Sequence changes in a minibinder against a Panacea domain protein

The target was the antitoxin SocA-like Panacea domain-containing protein from Microvirga, modelled with this sequence: MAYPPIAVANTLIARHAASGGITHKRIQTLCYLLYGWSIPILGKPLLTEAPEVWSEGPIFGRLFARLSSYGDAPITEPVQVKGCPAVPDEDTITHELIEWVDERHAGLPEASLSLLAHGPNSPWRRVAEEHHFLLSDPIEIPQAVIAHHFTAQARQVSLIQ

The starting design was a 70-residue minibinder: MKPKHLRAAFKEHLQHSGVLFYLKMAGAPSEVIEKLEKVLESGDEEKTKKYTDKLADKIIEHIIDKPPKQ

Co-folded model of the target and the binder:
């Protein structure tokens, strides 16, 4: 099942509440990684909105509007939301995906995490280069570009065998 | 810990989309693709299911169970 970015963000906030919270910037990157990994793993994006090409990397625009007031401060409590406030507890698959992505990247410095999102050969960089880094209007990163990038991880499995 | 529901969902996805299609999209080496194509062309349904299940399990193991770097 797919969820609005704010519902996924609130689920991440809840996971980190007892350990000092989670920053807006980290939420954006983890949501992007969830969008990307959900495609090869589950066959469809977990989030109902596409990430956009912003100068800082891939950003979910409506999520940004909701979380921008926190600046760089850790967010320790879920944001008030009409409709779908969080991923339901009974969606065990989605919770396991969120936990897996979050834990998989837990030890990375912010610079390394950011590099995963907008470094060389990333979907963000391919689209940004196509537009010569003229990013005055938000451009959605095509789902197909993201799908190809994250699916390519399976190629390395074959080489290892 | 082991995300067993995620792994089951991943396997179901691989079975629906087909392991051959998935590996082609992932850019797997031609040797792997050709070997799988030979199994599919054999017409042996038991051998095909056994082999594709094995490949699906290895894909899942590599992506889910092994850390990416560090």
């Amino acid at each position: 099942m797919a969820y609005p970015p704010i519902a996924v963000a609130n689920t991440l906030i809840a996971r980190h509440a007892a350990s000092g919270g989670i920053t807006h910037k980290r939420i954006q990157t983890l949501c992007y990684l969830l969008y990307g990994w959900s495609i090869p793993i589950l066959g469809k994006p977990l989030l109902t909105e596409a990430p956009e090409v912003w100068s800082e990397g891939p950003i979910f625009g409506r999520l940004f509007a909701r979380l921008s007031s926190y600046g760089d401060a850790p967010i320790t409590e879920p944001v008030q939301v009409k409709g779908c406030p969080a991923v339901p507890d009974e969606d065990t698959i989605t919770h396991e995906l969120i936990e897996w992505v979050d834990e998989r990247h837990a030890g990375l410095p912010e610079a390394s995490l950011s590099l995963l999102a907008h470094g060389p050969n990333s979907p963000w960089r391919r689209v940004a280069e196509e537009h010569h880094f003229l990013l005055s209007d938000p451009i959605e990163i095509p789902q197909a570009v993201i799908a190809h990038h994250f699916t390519a991880q399976a190629r390395q499995v074959s080489l290892i065998q | 810990m082991k995300p067993k529901h995620l792994r089951a969902a991943f396997k179901e996805h691989l079975q629906h989309s087909g392991v051959l299609f998935y590996l082609k999209m992932a850019g797997a080496p031609s040797e792997v693709i050709e070997k799988l194509e030979k199994v599919l062309e054999s017409g042996d349904e038991e051998k095909t299911k056994k082999y594709t299940d094995k490949l699906a399990d290895k894909i899942i193991e590599h992506i889910i169970d092994k850390p990416p770097k560090q």

The site centred on the target's hydrophobic Trp37, Ile41, Leu97 and Trp100, with charged Glu96 and Arg104 nearby, and extended to its C-terminal stretch from Thr151 onward. The binder met it mainly through helices 1, 2 and 4. All structures and all changes in binding described here were computed, not measured.

1. Leu6Met, in binder helix 1, was predicted to leave the binder far behind the starting design. Leucine had nestled among target Ile41, Glu96, Leu97 and Trp100, whereas the variant could not be placed reliably on the target. This hollow probably suited a branched side chain better than flexible methionine, and leucine stayed.

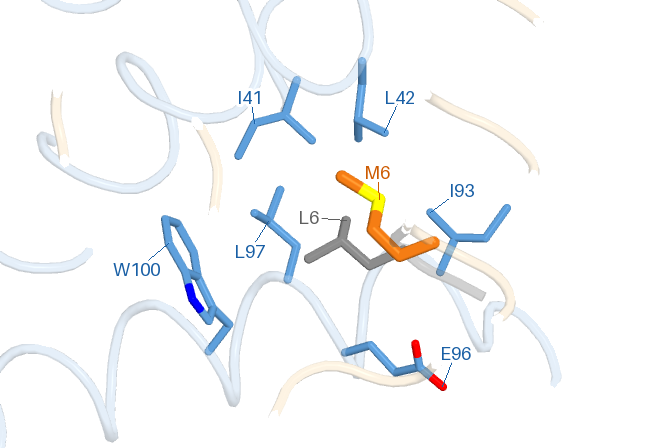
Leu6Met is overlaid on the earlier design's pose near target Ile41, Leu97 and Trp100, with the old side chain gray, the new one orange and target residues blue. In every panel, a dashed line is a polar contact in that particular model; the discussion ignores those that don't recur across predictions.

2. I'd call His5Tyr + Ile59Tyr + Lys69Val a heavy loser for predicted binding. In helix 1, His5 had hydrogen-bonded to target Glu96; in helix 4, Ile59 had grazed target Ala154 and Val157; and in the tail, Lys69 had made no lasting contact. The variant had no dependable binding pose and was dropped, with no single change identifiable as the cause.

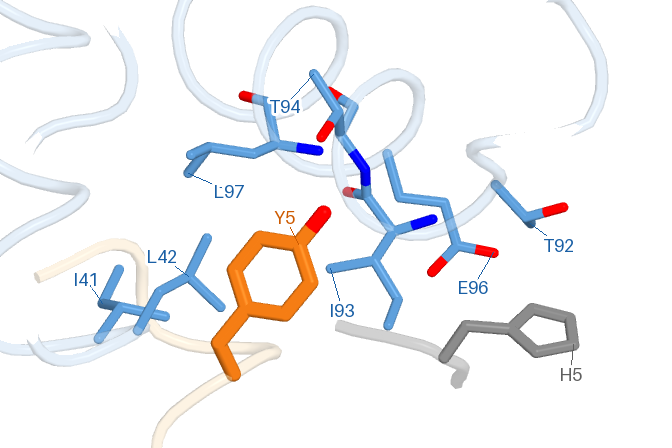
His5Tyr is overlaid on the earlier design's pose near target Thr92, Ile93 and Glu96.

3. The Ala26Gln variant, set against the starting design, was a weaker binder in the prediction. Alanine in helix 2 had rested against target Thr151, Ala154 and Arg155. Glutamine added a hydrogen bond to the Ala154 backbone but lost Thr151. The close fit of a methyl group seemed worth more than the new bond, and alanine remained.

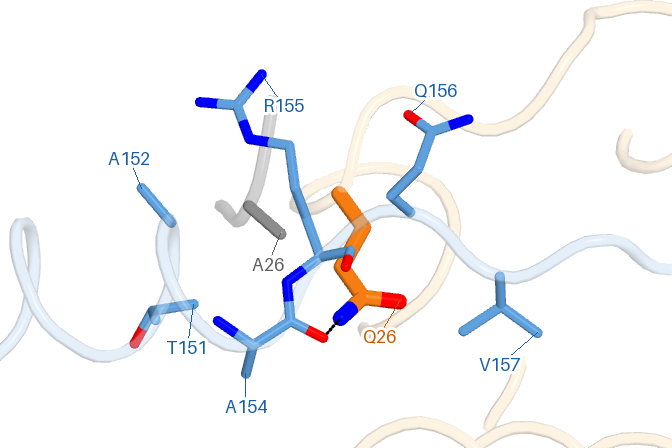
Ala26Gln is shown with target Thr151, Ala154 and Arg155.

4. The Lys4Pro variant was expected to bind more tightly than the starting design, and became the best design so far. Lysine had formed a backbone hydrogen bond to target Glu96, which proline only brushed. Elsewhere, binder Pro68 reached target His105, while binder His62 left target Gln156. These contacts did not clearly explain the gain, although proline may have steadied the start of helix 1.

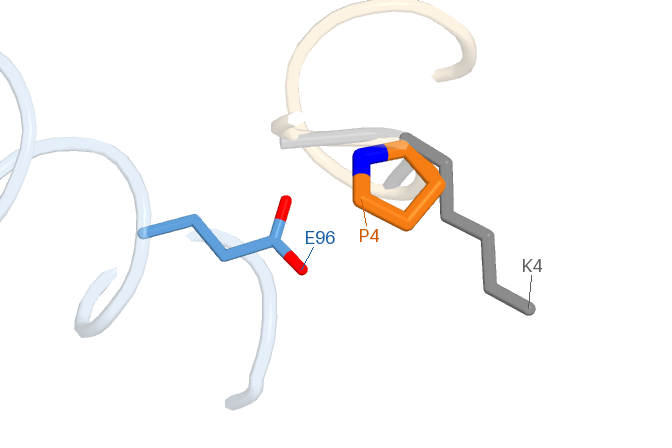
Lys4Pro is shown beside target Glu96.

5. With His5Arg included, the binder was predicted to outbind the best design so far. Arginine preserved the packing against target Thr92 and Glu96 and the backbone hydrogen bond to Glu96, while replacing histidine's side-chain hydrogen bond with a salt bridge. A positive charge complemented this acidic residue, though that did not establish charge as the cause. Arg5 was carried forward with Pro4.

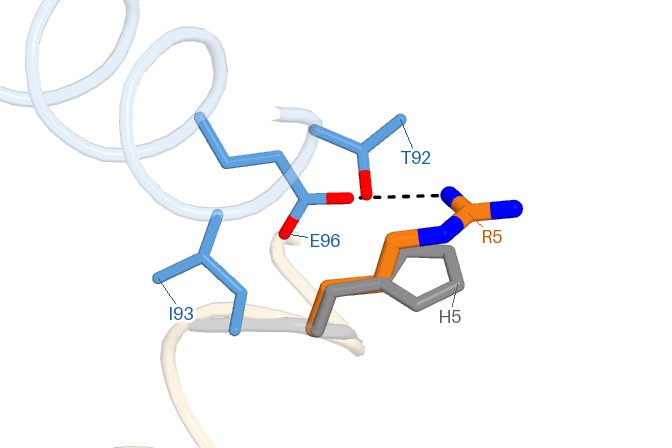
His5Arg is shown with target Thr92, Ile93 and Glu96.

6. I'd call His13Glu a loser for modelled binding, and it was not kept. Both residues lay against target Ile41, Leu42 and Gly43 from helix 1, but only histidine hydrogen-bonded to the backbone of target Pro40. Binder Tyr22 also lost its bond to that backbone. A charged glutamate cannot donate a hydrogen bond to a carbonyl, which plausibly explained the decline.

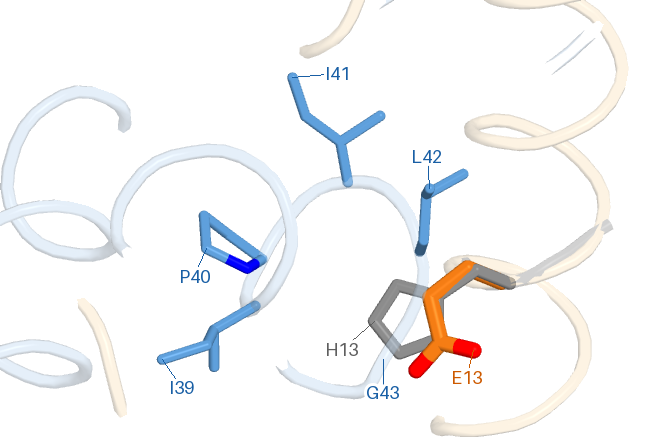
His13Glu is shown with target Pro40, Ile41, Leu42 and Gly43.

7. The Ala26Tyr variant, set against the best design so far, was computed to be a far weaker binder. Tyrosine retained alanine's contact with target Thr151 but lost Ala154, and binder Tyr22, Ile59 and Ile63 also gave up contacts. Together with the glutamine result, this suggested little room for a large side chain. Alanine again stayed.

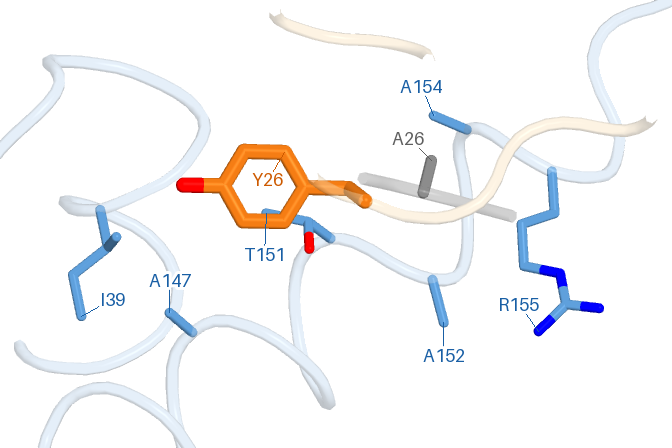
Ala26Tyr is shown near target Thr151, Ala154 and Arg155.

8. The Pro3Phe + Arg5His + Thr52Ser variant was expected to bind about as well as the best design so far. In the N-terminal loop, phenylalanine extended proline's contact with target Glu96 to Glu99 and Trp100. His5 traded the salt bridge for a hydrogen bond, and position 52 in helix 4 remained without a stable contact. A gain at position 3 may have offset a loss at position 5, but none of the changes was adopted.

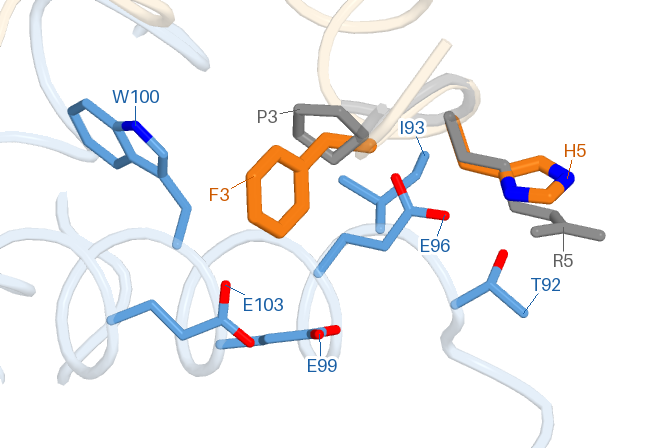
Arg5His and Pro3Phe are shown with target Thr92, Glu96, Glu99 and Trp100.

9. With Gly27Glu included, the binder was predicted to track the best design so far closely. This loop glycine had only skimmed target Arg155, whereas glutamate formed a salt bridge with it and a hydrogen bond to target His148. The cost of drawing charged groups out of water may have cancelled the benefit, and glycine was retained.

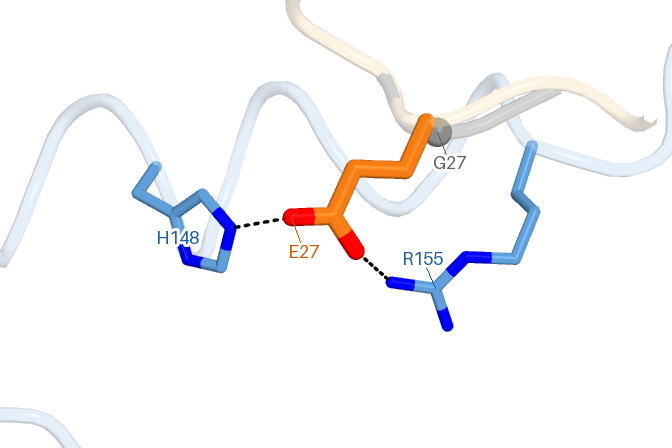
Gly27Glu is shown with target His148 and Arg155.

10. I'd call Tyr22Trp + Ile59Leu + Ile63Val a loser by a wide margin in predicted binding. In helix 2, tryptophan lost tyrosine's hydrogen bond to the backbone of target Pro40. In helix 4, Leu59 still met target Val157, but the shorter Val63 lost target Trp37, Trp100 and Gln153. Poorer packing against the aromatic rings was a plausible contributor, although the changes were not separated. All were discarded.

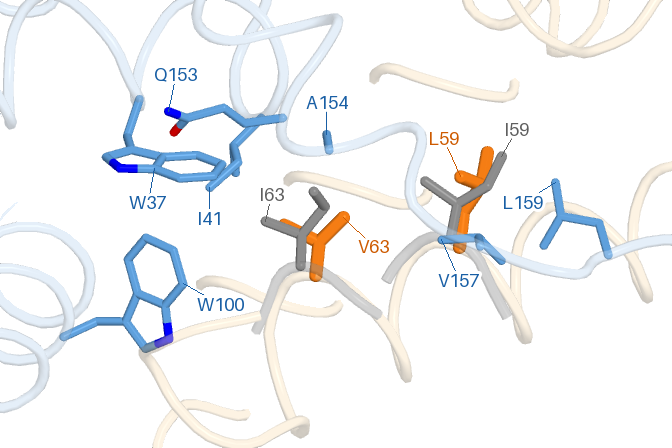
Ile63Val and Ile59Leu are shown with target Trp37, Ile41, Trp100 and Val157.

11. The Arg5Met variant, set against the best design so far, was an equivalent binder in the model. Methionine gave up the salt bridge and the contact with target Thr92, but lay against target Ile93 and Glu96 and kept the backbone hydrogen bond. A long, flexible side chain apparently served here with or without a charge. Arginine remained in place.

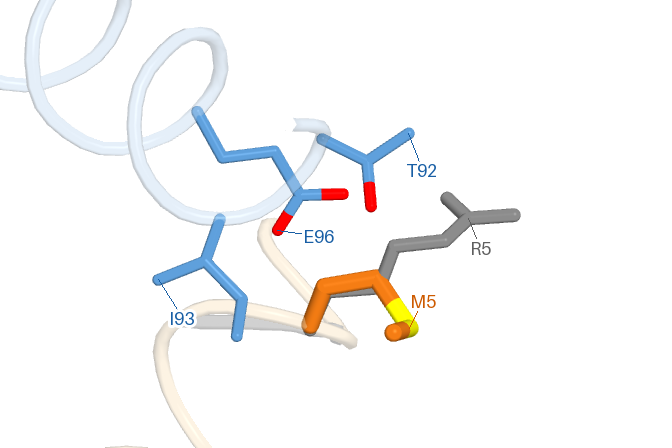
Arg5Met is shown beside target Thr92, Ile93 and Glu96.

12. The Pro3Asp + His13Gly + Lys58Arg variant was expected to bind far less tightly than the best design so far. Pro3 had touched target Glu96, His13 had engaged target Pro40 through Gly43, and Lys58 in helix 4 had grazed target Val157 and Ser158. No reliable pose emerged, and the variant was dropped. Repulsion between acidic residues and removal of the histidine ring were both possible causes.

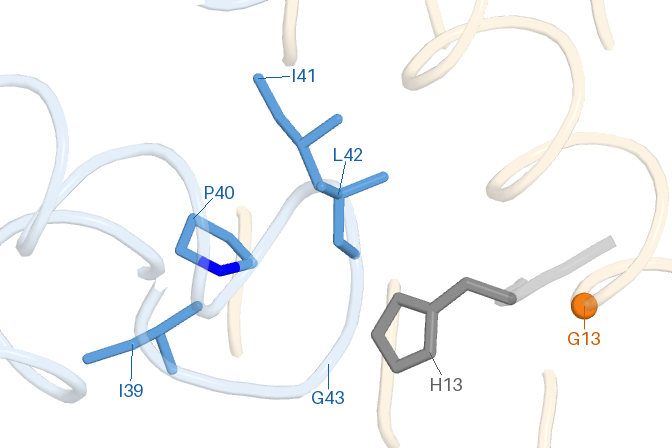
His13Gly is overlaid on the earlier design's pose near target Pro40 through Gly43.

13. With Lys69Trp included, predicted binding stayed close to that of the best design so far. This tail position merely exchanged a glancing contact with target Leu116 for another with Leu108. The large ring apparently found nowhere to bury itself, and it was not kept.

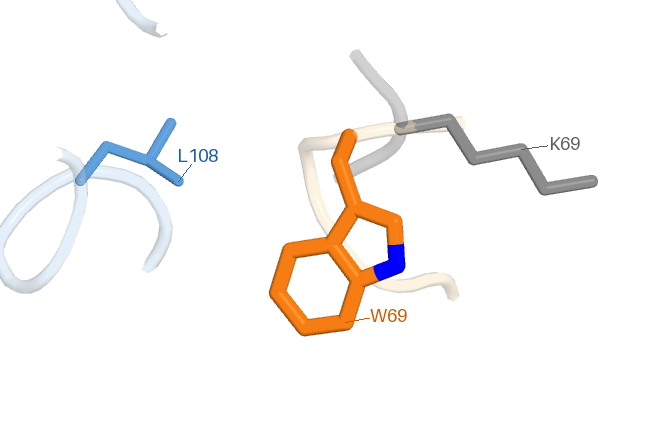
Lys69Trp is shown near target Leu108.

14. I'd call Pro4Val + Ala9Ile + Ile63Val a severe loss for computed binding. Val4 restored a backbone hydrogen bond to target Glu96, and Ile9 in helix 1 added target Leu42 to alanine's contact with Ile93. Val63, however, lost target Ile41, Trp100, Gln153 and Ala154, and binder His13 lost its bond to target Pro40. The set was rejected. Both variants containing Val63 had fared badly, which implicated it without isolating it.

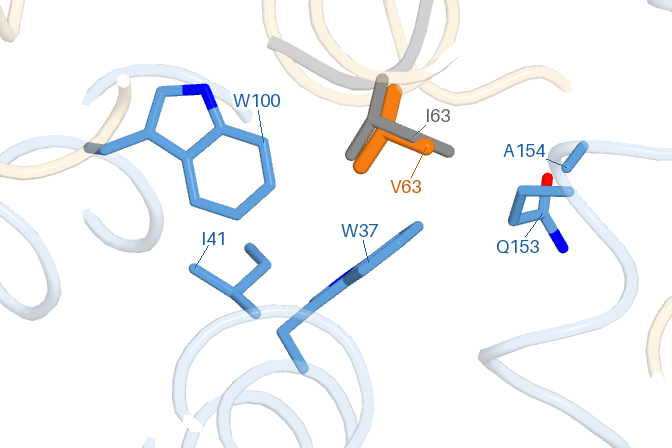
Ile63Val is shown with target Trp37, Ile41, Trp100 and Ala154.

15. The Ile59Tyr variant, set against the best design so far, was predicted to be a much weaker binder. Isoleucine had rested on target Val157, whereas tyrosine left the binder without a trustworthy pose. The bulky ring may have crowded the interface or disturbed the binder's own helices, and could also have accounted for the outcome of variant 2. Isoleucine stayed.

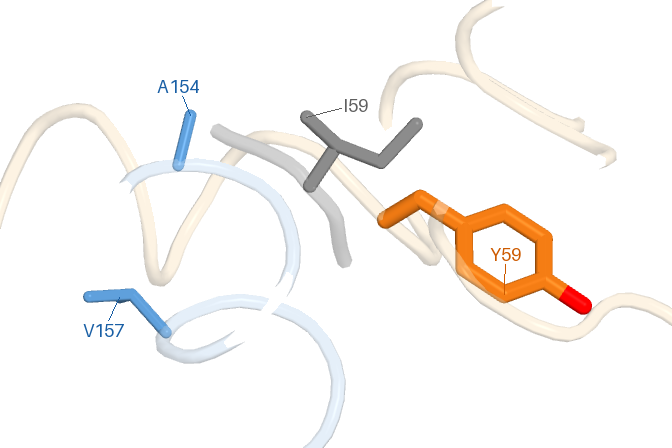
Ile59Tyr is overlaid on the earlier design's pose near target Ala154 and Val157.

16. The Tyr22Phe + Met25Gln + His62Leu variant was expected to bind more tightly than the best design so far, and was adopted. Phe22 gave up the hydrogen bond to target Pro40 but packed against Pro40, Thr151 and Ala154. Position 25, also in helix 2, stayed at the fringe near target Thr151. In helix 4, Leu62 lost histidine's bond to the backbone of target Gln153, kept Val157 and added Ala154 and Gln156. Binder Tyr51 and Leu55 also reached target Ile160. Broader nonpolar packing probably outweighed the lost bonds, though the credit belonged to the set.

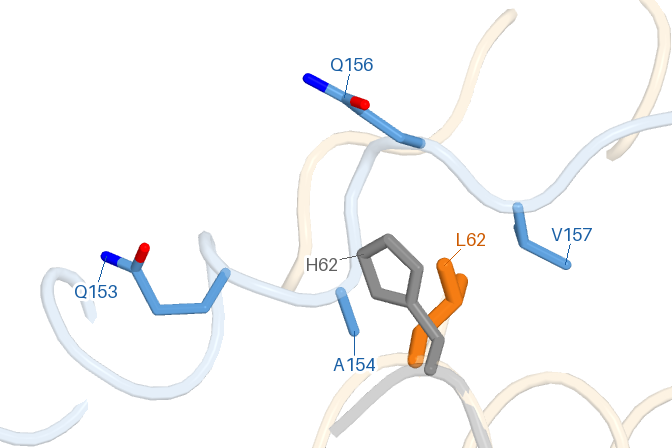
His62Leu is shown with target Gln153, Ala154, Gln156 and Val157.

The best design overall carried Lys4Pro + His5Arg + Tyr22Phe + Met25Gln + His62Leu. It had a confidently modelled interface and was predicted to bind far better than the starting design.

Its sequence was: MKPPRLRAAFKEHLQHSGVLFFLKQAGAPSEVIEKLEKVLESGDEEKTKKYTDKLADKIIELIIDKPPKQ

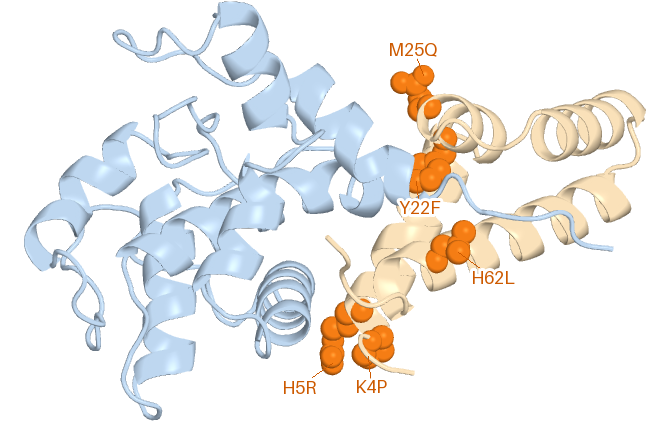
The final complex is shown with the target pale blue, the binder pale orange and the side chains that differ from the start as orange spheres.

The predictions favored branched hydrophobic residues, binder Leu6 and Ile63, against the target patch around Ile41 and Trp100, with binder His13 donating a hydrogen bond to the backbone of target Pro40. Near target Glu96, they favored proline at binder position 4 and a long side chain, arginine or methionine, at position 5. Along the target's C-terminal stretch, they favored the binder's small Ala26 and its nonpolar Phe22 and Leu62, the last two tested only together with Gln25. Changes to avoid in the binder were methionine at position 6, glutamate at 13, larger residues at 26, tyrosine at 59 and probably valine at 63. Extra polar bonds from positions 26 and 27 brought no predicted advantage.